Substitutions in a nanobody designed against a streptococcal TetR-family regulator

The target was a TetR-family transcriptional regulator from Streptococcus.

Target sequence: MNVRSHILDSAQELIYQNGFEATSISDITAAAKVGKGQLYHYFSSKKQIGLEVTDQLLADWQKELLENILKDSSQPQRNIGKMLDWICHAHEDQSIYYGCPVGNLIVELSTKDKDFQERLKSFIQDWQMALAANLSQLHPDWTKTKAQTEAKALIAQIQGALVLLKLSQNFNTLTELMDNLRQKCLNS

Starting nanobody, numbered sequentially along the chain: QVQLVESGGGLVQPGGSLRLSCAASGFTLGIRPLAWFRQAPGKEREGVSWLTGVLGTTTYVDSVKDRFTISRHNANNTVYLQMNMLKPEDTAIYYCAAGRRYRSSTPEEDYSYWGQGTQVTVSS

Predicted structure:
């Protein structure tokens, strides 16, 4: 096991549960079972750790959601359904629903730090582009602009569903809203 | 406090069955990629079975396909390896591993959590 990777994984879990600002270096060293000297051997600051956690999270979502599910837009109905299923499964069976890890960082950091904001914005733009390609195949009569606008709206609705899951602490909130989105996207 | 603990190993005759358990404490397994690895005497450690994190797709090395089954029980925060029709060549120390949340495919070097291993011996 790589010590550097273990520190990042521990930080990722803490930041997801508590937020970036509320997570201290001491919290990370305790969770990773390392000393501060060991941590500072690999990382110069809490901000470096936060940016690397963000980069790791976004790279994982780029691979799993965008590349593996949405990239080949030749089967848009299946792809959109798989995306919604992936999002539901990513939150299933938690004792506490902390919301969307990407959405949480957007809400916390976008007005506070341009380095975080730019990374998160780039990912949302990539998600919008991948989703719009699928919506264009599903709706050949839509303009490119219409597909882009509808993709952004769908991402906003997914994020809103995850916010409401966080509020309700009831997994049915997410499944009901995702089923509603599935019907609107695939049956109309 | 974050750890994986294997159990269920032992001595079994050829053709027999064992079920290995791997319980996690301090974190949730549910969306992490999970795997079982094994190391036979004098050999390199090799992957045996994998379960992808979010969607839960299973894969197996050819030598155990149709004999071994990986499964996850979220209520107990535990992953299992059911091993049927055991052969002497299945003799090894078996390790469970968990990777970073969201990943579906994880190279061995990227698994962040490892158990200590449990011995499986298949001998007459």
């Amino acid at each position: 096991m790589n010590v550097r990777s273990h520190i990042l994984d521990s930080a990722q879990e803490l930041i997801y549960q508590n937020g970036f600002e509320a997570t201290s270096i001491s919290d990370i060293t305790a969770a990773a079972k390392v000393g501060k000297g060991q941590l500072y051997h690999y990382f110069s600051s809490k901000k470096q750790i936060g940016l690397e956690v963000t980069d790791q999270l976004l790279a994982d979502w780029q691979k799993e959601l965008l590349e593996n599910i949405l990239k080949d837009s030749s089967q848009p109905q299946r792809n959109i359904g798989k995306m919604l299923d992936w999002i539901c499964h990513a939150h299933e069976d938690q004792s506490i629903y902390y919301g969307c890890p990407v959405g949480n960082l957007i809400v916390e950091l976008s007005t506070k730090d341009k380095d975080f904001q730019e990374r998160l914005k780039s990912f949302i733009q990539d998600w919008q582009m991948a989703l719009a390609a699928n919506l264009s195949q599903l709706h050949p009569d839509w303009t490119k602009t219409k597909a882009q606008t509808e993709a952004k709206a769908l991402i906003a609705q997914i994020q809103g569903a995850l916010v409401l899951l966080k509020l309700s602490q009831n997994f049915n909130t997410l499944t009901e809203l995702m089923d509603n989105l599935r019907q609107k996207c695939l049956n109309s | 406090q974050v750890q994986l603990v294997e159990s269920g190993g032992g001595l079994v005759q050829p053709g027999g069955s064992l079920r290995l358990s791997c319980a996690a404490s301090g974190f949730t397994l549910g969306i992490r990629p999970l795997a079982w690895f094994r190391q036979a005497p004098g050999k390199e450690r090799e992957g045996v079975s994998w379960l992808t994190g979010v969607l839960g797709t299973t894969t197996y090395v050819d030598s155990v396909k149709d004999r071994f089954t990986i499964s996850r029980h979220n209520a107990n925060n535990t992953v299992y390896l059911q091993m049927n029709m055991l052969k002497p060549e299945d003799t090894a120390i078996y390790y469970c591993a968990a990777g970073r949340r969201y990943r579906s495919s994880t190279p061995e070097e990227d698994y962040s959590y490892w158990g200590q291993g449990t011995q499986v011996t298949v001998s007459s």

No binding was measured, and all structures and effects reported here were computed.

1. For the binder carrying I to V at position 31, predicted association with the target was favored over the starting design. This CDR1 residue packed against target A90 both before and after losing a methylene group. In CDR3, binder R103 lost its packing against target D60, and binder S104 lost a backbone hydrogen bond to target E64. These contacts did not explain the gain. The mutant became the running best.

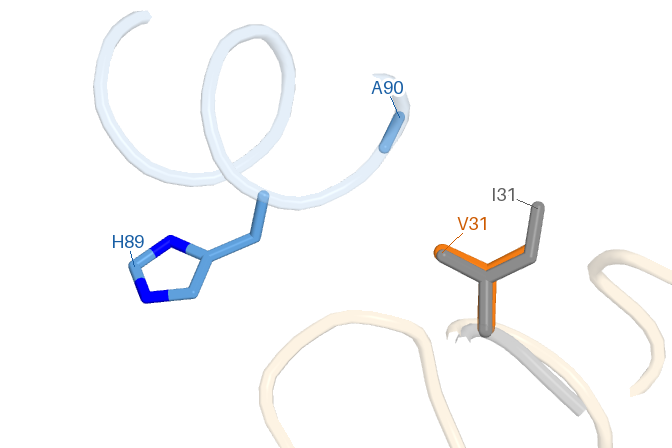
I to V at binder position 31 near target H89 and A90, with the old side chain in gray, the new one in orange and target residues in blue. In every panel, a dashed line is a polar contact in that particular model; the text follows the consensus of the predictions, so the two can differ.

2. Following V to I at position 54, the binder was predicted to bind much more weakly than the running best. V54, in CDR2, packed against target W86, H89 and A90 and made a backbone hydrogen bond to target E64. Isoleucine kept the packing but lost that bond, although binder V31 gained a backbone hydrogen bond to target D93. The extra bulk may have held the CDR2 backbone away from E64. V54 was retained.

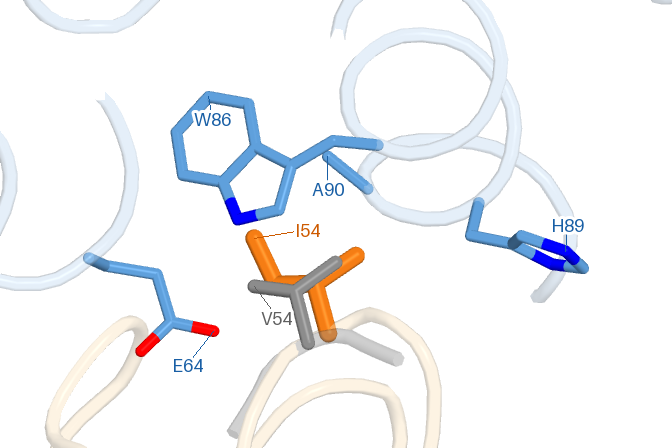
V to I at binder position 54, with target E64, W86, H89 and A90.

3. With S to Y at position 104, Y to F at position 111 and S to I at position 112, predicted binding moved upward. All three lay in CDR3. Y104 traded the serine's hydrogen bond to target E64 for packing against K63 and E64, and I112 traded a hydrogen bond to target D9 for packing against H6 and D9. Y111 had only grazed target M1, and F111 made no stable contact. Elsewhere, binder R32 gained a salt bridge to target D9, and binder R103 and Y113 packed against target D60 and H6, respectively, while binder R100 left D9. Broader packing plausibly helped, but no single substitution could be credited. All three were carried forward.

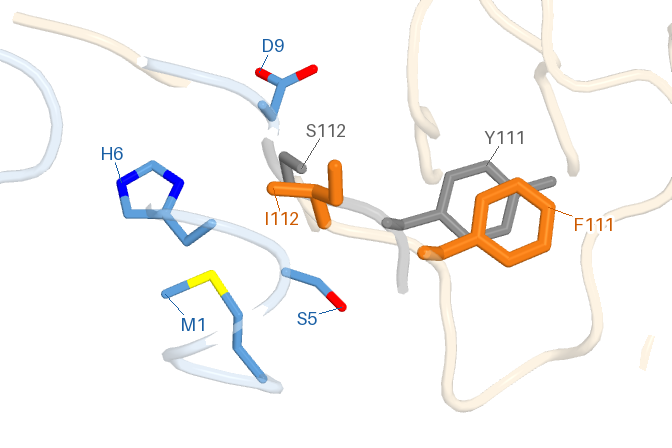
S to I at binder position 112 and Y to F at position 111, with target M1, S5, H6 and D9.

4. The binder was changed by G to D at position 53, and the modelled result was impaired binding. Both residues made only marginal contact with target E64. The neighboring binder residue V54 lost its backbone hydrogen bond to E64, while binder Y102 gained packing against target W86. This CDR2 position may have had little room for a side chain, and a carboxylate beside E64 could have added repulsion. G53 was retained.

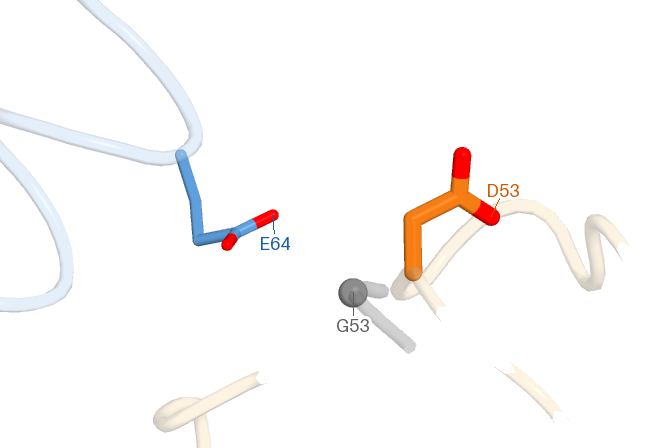
G to D at binder position 53, with target E64.

5. Engineered into the running best, Y to W at position 104 preserved predicted binding. Tryptophan packed against target K63 and E64 as tyrosine had. The aliphatic portions of these charged side chains can support an aromatic ring, and a larger ring apparently offered nothing more. Y104 was retained.

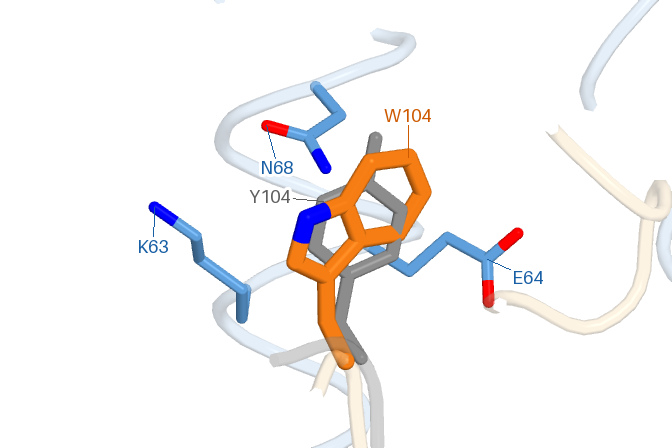
Y to W at binder position 104, with target K63, E64 and N68.

6. For the binder carrying V to T at position 31, R to P at position 100 and I to D at position 112, predicted association was strongly disfavored relative to the running best. The pose shifted. T31 only brushed target H89 and A90, whereas valine had packed against A90. In CDR3, R100 had packed against target Q56 and formed a salt bridge with D60; proline instead lay against target D9. D112 gave up the isoleucine's packing against target H6 and D9, barely reaching H6. Binder R32 lost its salt bridges to target D9 and E13, and binder Y102 moved from target L57 to Q12, E13 and Y16. Removing a positive charge and adding a negative one probably suited this acidic surface poorly, but the individual effects were not separated. The mutant was discarded.

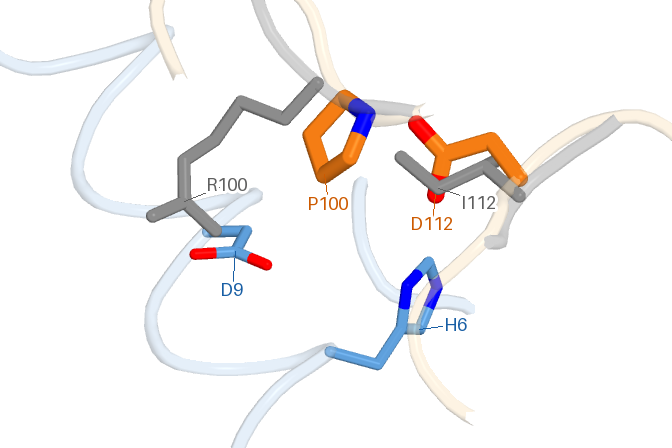
R to P at binder position 100 and I to D at position 112, with target H6 and D9 and the earlier binder superposed on the new pose.

7. Following L to G at position 55, R to W at position 101 and I to D at position 112, the binder was expected to bind far more weakly. No reliable pose was obtained, so new contacts could not be assigned. In the running best, L55 in CDR2 packed against target I69, D85, W86 and H89, with a backbone hydrogen bond to E64. R101 in CDR3 formed a salt bridge with target E13, and I112 packed against target H6 and D9. The mutant thus lacked hydrophobic bulk in both loops as well as a complementary charge, any of which could have mattered. None of the substitutions was kept.

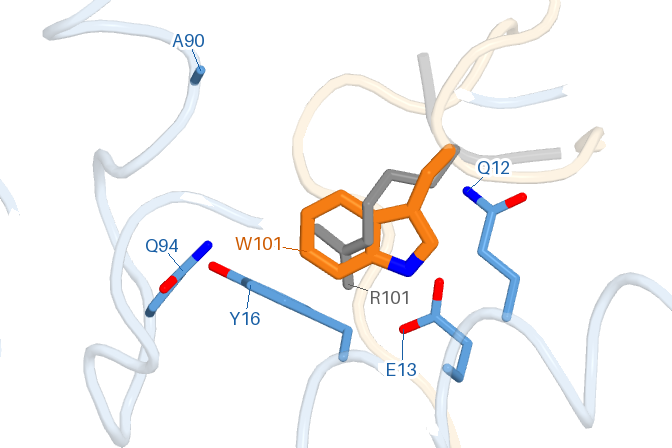
R to W at binder position 101, with target Q12, E13, Y16, A90 and Q94 and the mutant superposed on the earlier design's pose.

8. With Y to H at position 104, predicted binding showed no clear movement in either direction. Histidine replaced the packing against target K63 and E64 with a hydrogen bond to E64. The polar contact may have offset the lost packing, and together with the tryptophan result this suggested a position tolerant of different rings. Y104 remained in the running best.

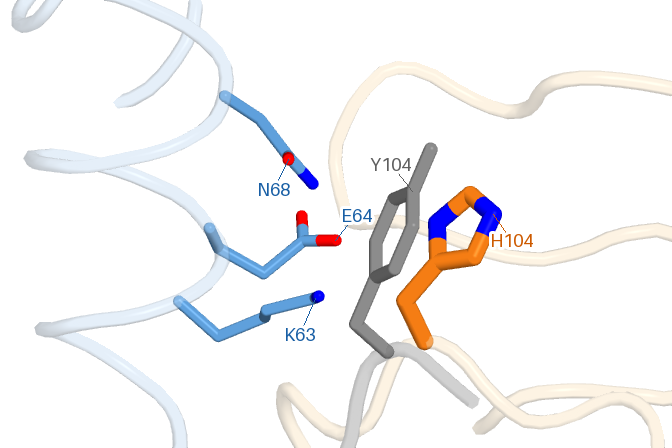
Y to H at binder position 104, with target K63, E64 and N68.

9. The binder was changed by R to F at position 101, and severe impairment of binding was predicted. The mutant could not be placed on the target with confidence. Phenylalanine has no charge with which to replace the arginine's salt bridge to target E13, so that pairing was probably an important anchor. This also agreed with the loss seen in mutant 7, which carried tryptophan here. R101 was retained.

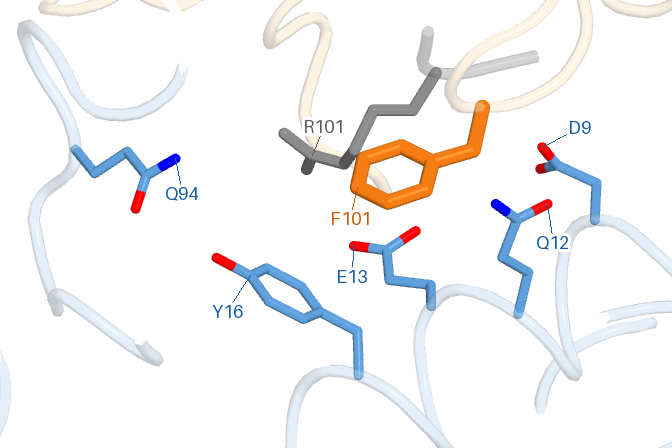
R to F at binder position 101, with target D9, Q12, E13, Y16 and Q94.

10. Engineered into the running best, V to Q at position 54 greatly loosened predicted binding. Glutamine still packed against target W86, H89 and A90 and added a hydrogen bond to the A90 backbone, but the backbone bond to target E64 disappeared. Binder V31, L55 and N74 lost packing against target A90, W86 and D93, respectively. New contacts from binder V2 to target H6 and from the binder Y104 backbone to target E64 did not compensate. As with isoleucine, a side chain larger than valine appeared to unseat CDR2. The mutant was discarded.

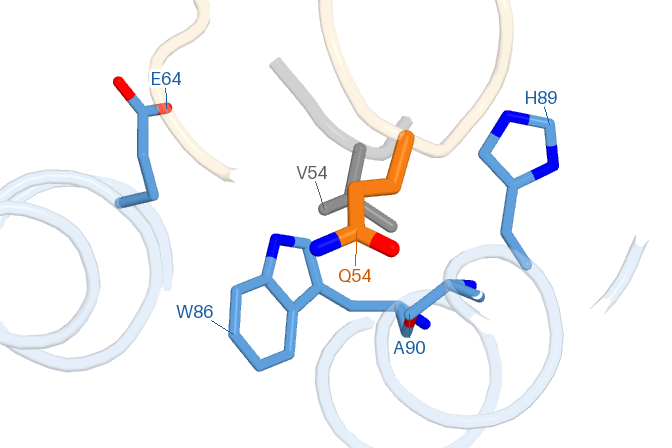
V to Q at binder position 54, with target E64, W86, H89 and A90.

11. For the binder carrying G to L at position 53, computed association was heavily disfavored relative to the running best. Glycine had scarcely contacted target E64, yet the leucine mutant yielded no dependable pose. Since both an acidic and a hydrophobic replacement fared worse, charge alone was an unlikely explanation. The loop more probably needed the small size or backbone freedom of glycine, which was retained.

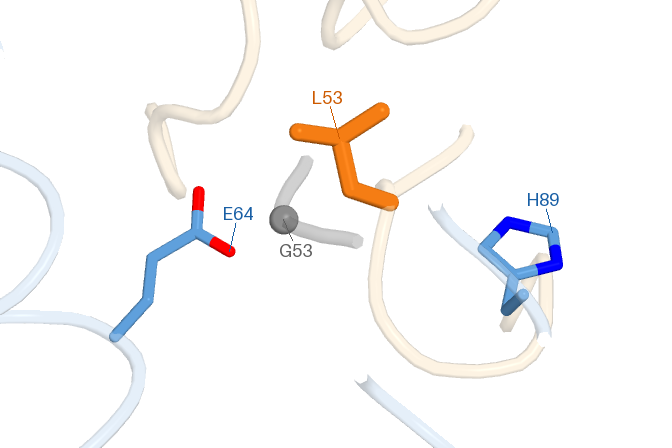
G to L at binder position 53, with target E64 and H89.

12. Following R to N at position 103, the binder was predicted to bind more strongly. This CDR3 arginine had packed against target D60 without forming a salt bridge, and asparagine made only slight contact there. The adjacent binder residue Y104 gained packing and a hydrogen bond with target N68, while binder V31 lost its packing against target A90. The benefit may therefore have been indirect, with the shorter side chain letting Y104 settle against N68. This mutant became the running best.

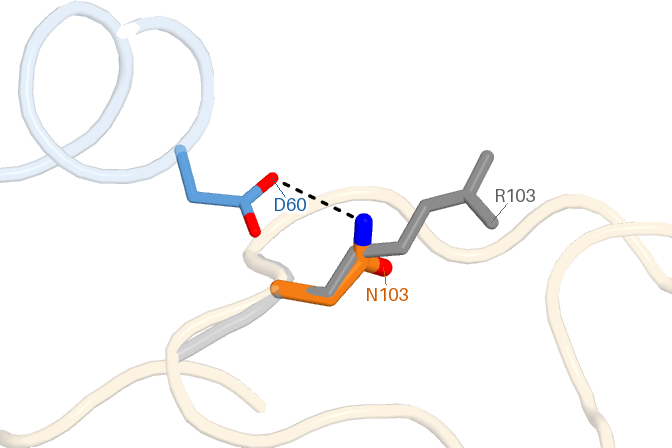
R to N at binder position 103, with target D60.

13. With L to R at position 55, predicted binding moved sharply downward. Arginine formed a salt bridge with target D85 but gave up the leucine's packing against target I69, D85, W86 and H89 and its backbone hydrogen bond to E64. Binder V54 also lost its bond to E64 and its packing against target A90, and framework residue N74 lost its hydrogen bond to target D93. Binder Y102 gained packing against target W86. An ion pair was apparently a poor replacement for a hydrophobic side chain in this largely nonpolar patch. L55 was retained.

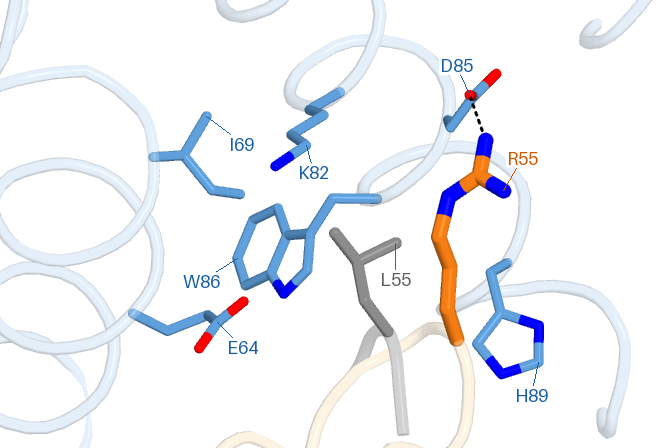
L to R at binder position 55, with target E64, I69, K82, D85, W86 and H89.

14. The binder was changed by V to A at position 54, Y to S at position 104 and I to A at position 112, and the predicted consequence was a large loss of binding. No credible pose emerged. The substitutions shortened side chains that had packed in separate regions of the target: V54 at W86, H89 and A90, Y104 at K63, E64 and N68, and I112 at S5, H6 and D9. Cumulative loss of packing was a plausible cause, though the share of each was unresolved. The running best was unchanged.

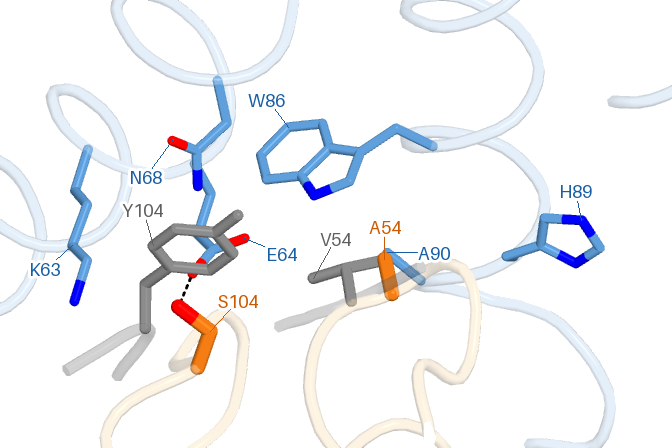
V to A at binder position 54 and Y to S at position 104, with target K63, E64, N68, W86, H89 and A90.

15. Engineered alone into the running best, V to A at position 54 loosened predicted binding. Alanine kept the backbone hydrogen bond to target E64 and still contacted W86, H89 and A90. However, binder L55 lost its own bond to E64, and binder Y113 lost a hydrogen bond to target H6, while binder V31 regained target A90. Alanine probably underfilled a site that isoleucine and glutamine had crowded. The loss was smaller than in mutant 14, implying that the substitutions at 104, 112 or both had contributed there. V54 was retained.

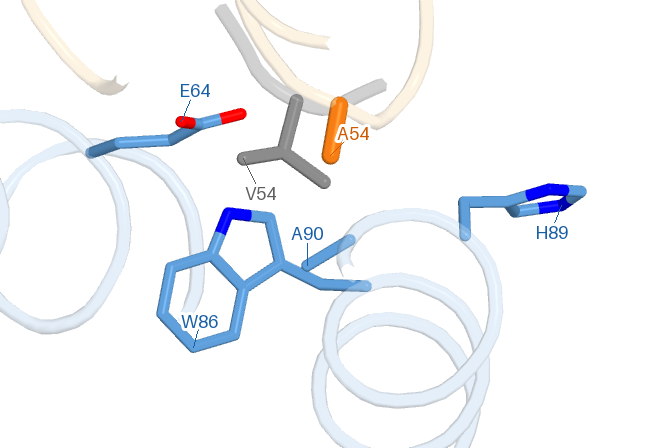
V to A at binder position 54, with target E64, W86, H89 and A90.

16. For the binder carrying V to A at position 54, Y to W at position 102 and N to T at position 103, modelled association was strongly disfavored relative to the running best. A54 kept its packing but lost the backbone bond to target E64. Y102, in CDR3, had packed against target L57, W61 and P101; tryptophan kept L57 and P101 but exchanged W61 for Y16 and A90. T103 packed against target D60, and binder V31 regained target A90. Binder L55 lost contact with target E64 and I69, and binder Y104 with target K63. The loss exceeded that from alanine alone, possibly because the larger ring at 102 sat differently, although T103 could not be excluded. The mutant was discarded.

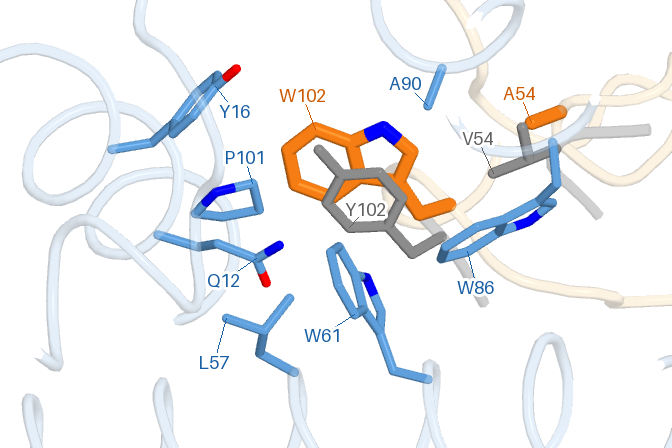
Y to W at binder position 102 and V to A at position 54, with target Q12, Y16, L57, W61, W86, A90 and P101.

17. Following R to V at position 100, R to H at position 101 and Y to R at position 113, the binder was predicted to bind much more weakly. Its pose could not be established. The substitutions removed the arginines paired with target D60 and E13, along with the CDR3 tyrosine that packed against and hydrogen-bonded to target H6 and D9. Histidine is shorter than arginine and mostly neutral, so loss of the E13 pairing may have sufficed, as mutant 9 suggested. The effects at 100 and 113 were not isolated, and none of the substitutions was kept.

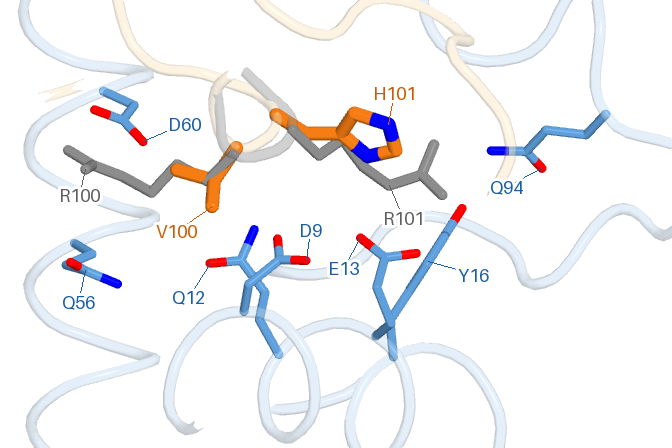
R to H at binder position 101 and R to V at position 100, with target D9, Q12, E13, Y16, Q56, D60 and Q94 and the mutant superposed on the earlier design's pose.

The best design overall was mutant 12, which carried V31, N103, Y104, F111 and I112. Its interface was modelled with confidence, and its predicted binding was far better than that of the starting design.

Final sequence: QVQLVESGGGLVQPGGSLRLSCAASGFTLGVRPLAWFRQAPGKEREGVSWLTGVLGTTTYVDSVKDRFTISRHNANNTVYLQMNMLKPEDTAIYYCAAGRRYNYSTPEEDFIYWGQGTQVTVSS

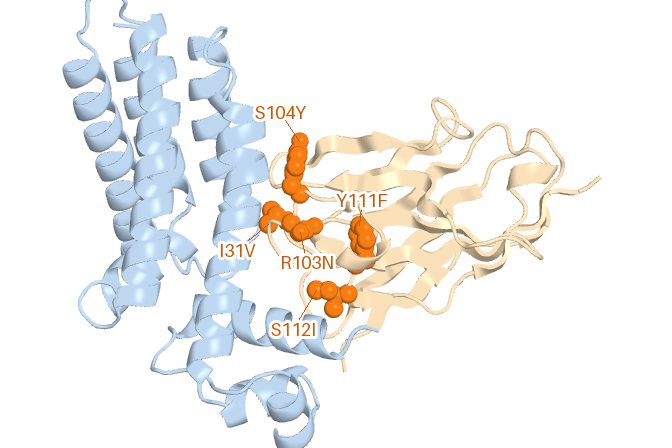
The final complex, with the target in pale blue, the binder in pale orange and the side chains that differ from the start as orange spheres.

Against this target, the predictions favored a closely fitted hydrophobic CDR2: glycine at binder position 53, valine at 54 against target W86, H89 and A90, and leucine at 55 against target I69, D85, W86 and H89. The backbones of 54 and 55 bonded to target E64, and framework N74 to target D93. The acidic target residues were met by binder arginines, with R32 at D9 and E13, R100 at D60 and R101 at E13; only R101 was tested alone.

In the rest of CDR3, the favored design placed Y102 against target L57, W61 and P101, asparagine rather than arginine at 103, and a ring at 104 beside target K63 and E64, where tyrosine, tryptophan and histidine were comparable. Binder I112 and Y113 covered target H6 and D9, although their separate contributions were not established. The predictions argued against adding a side chain at 53, enlarging or shrinking V54, placing a charge at 55 or replacing R101 with an aromatic residue, and, less conclusively, against aspartate at 112 and tryptophan at 102.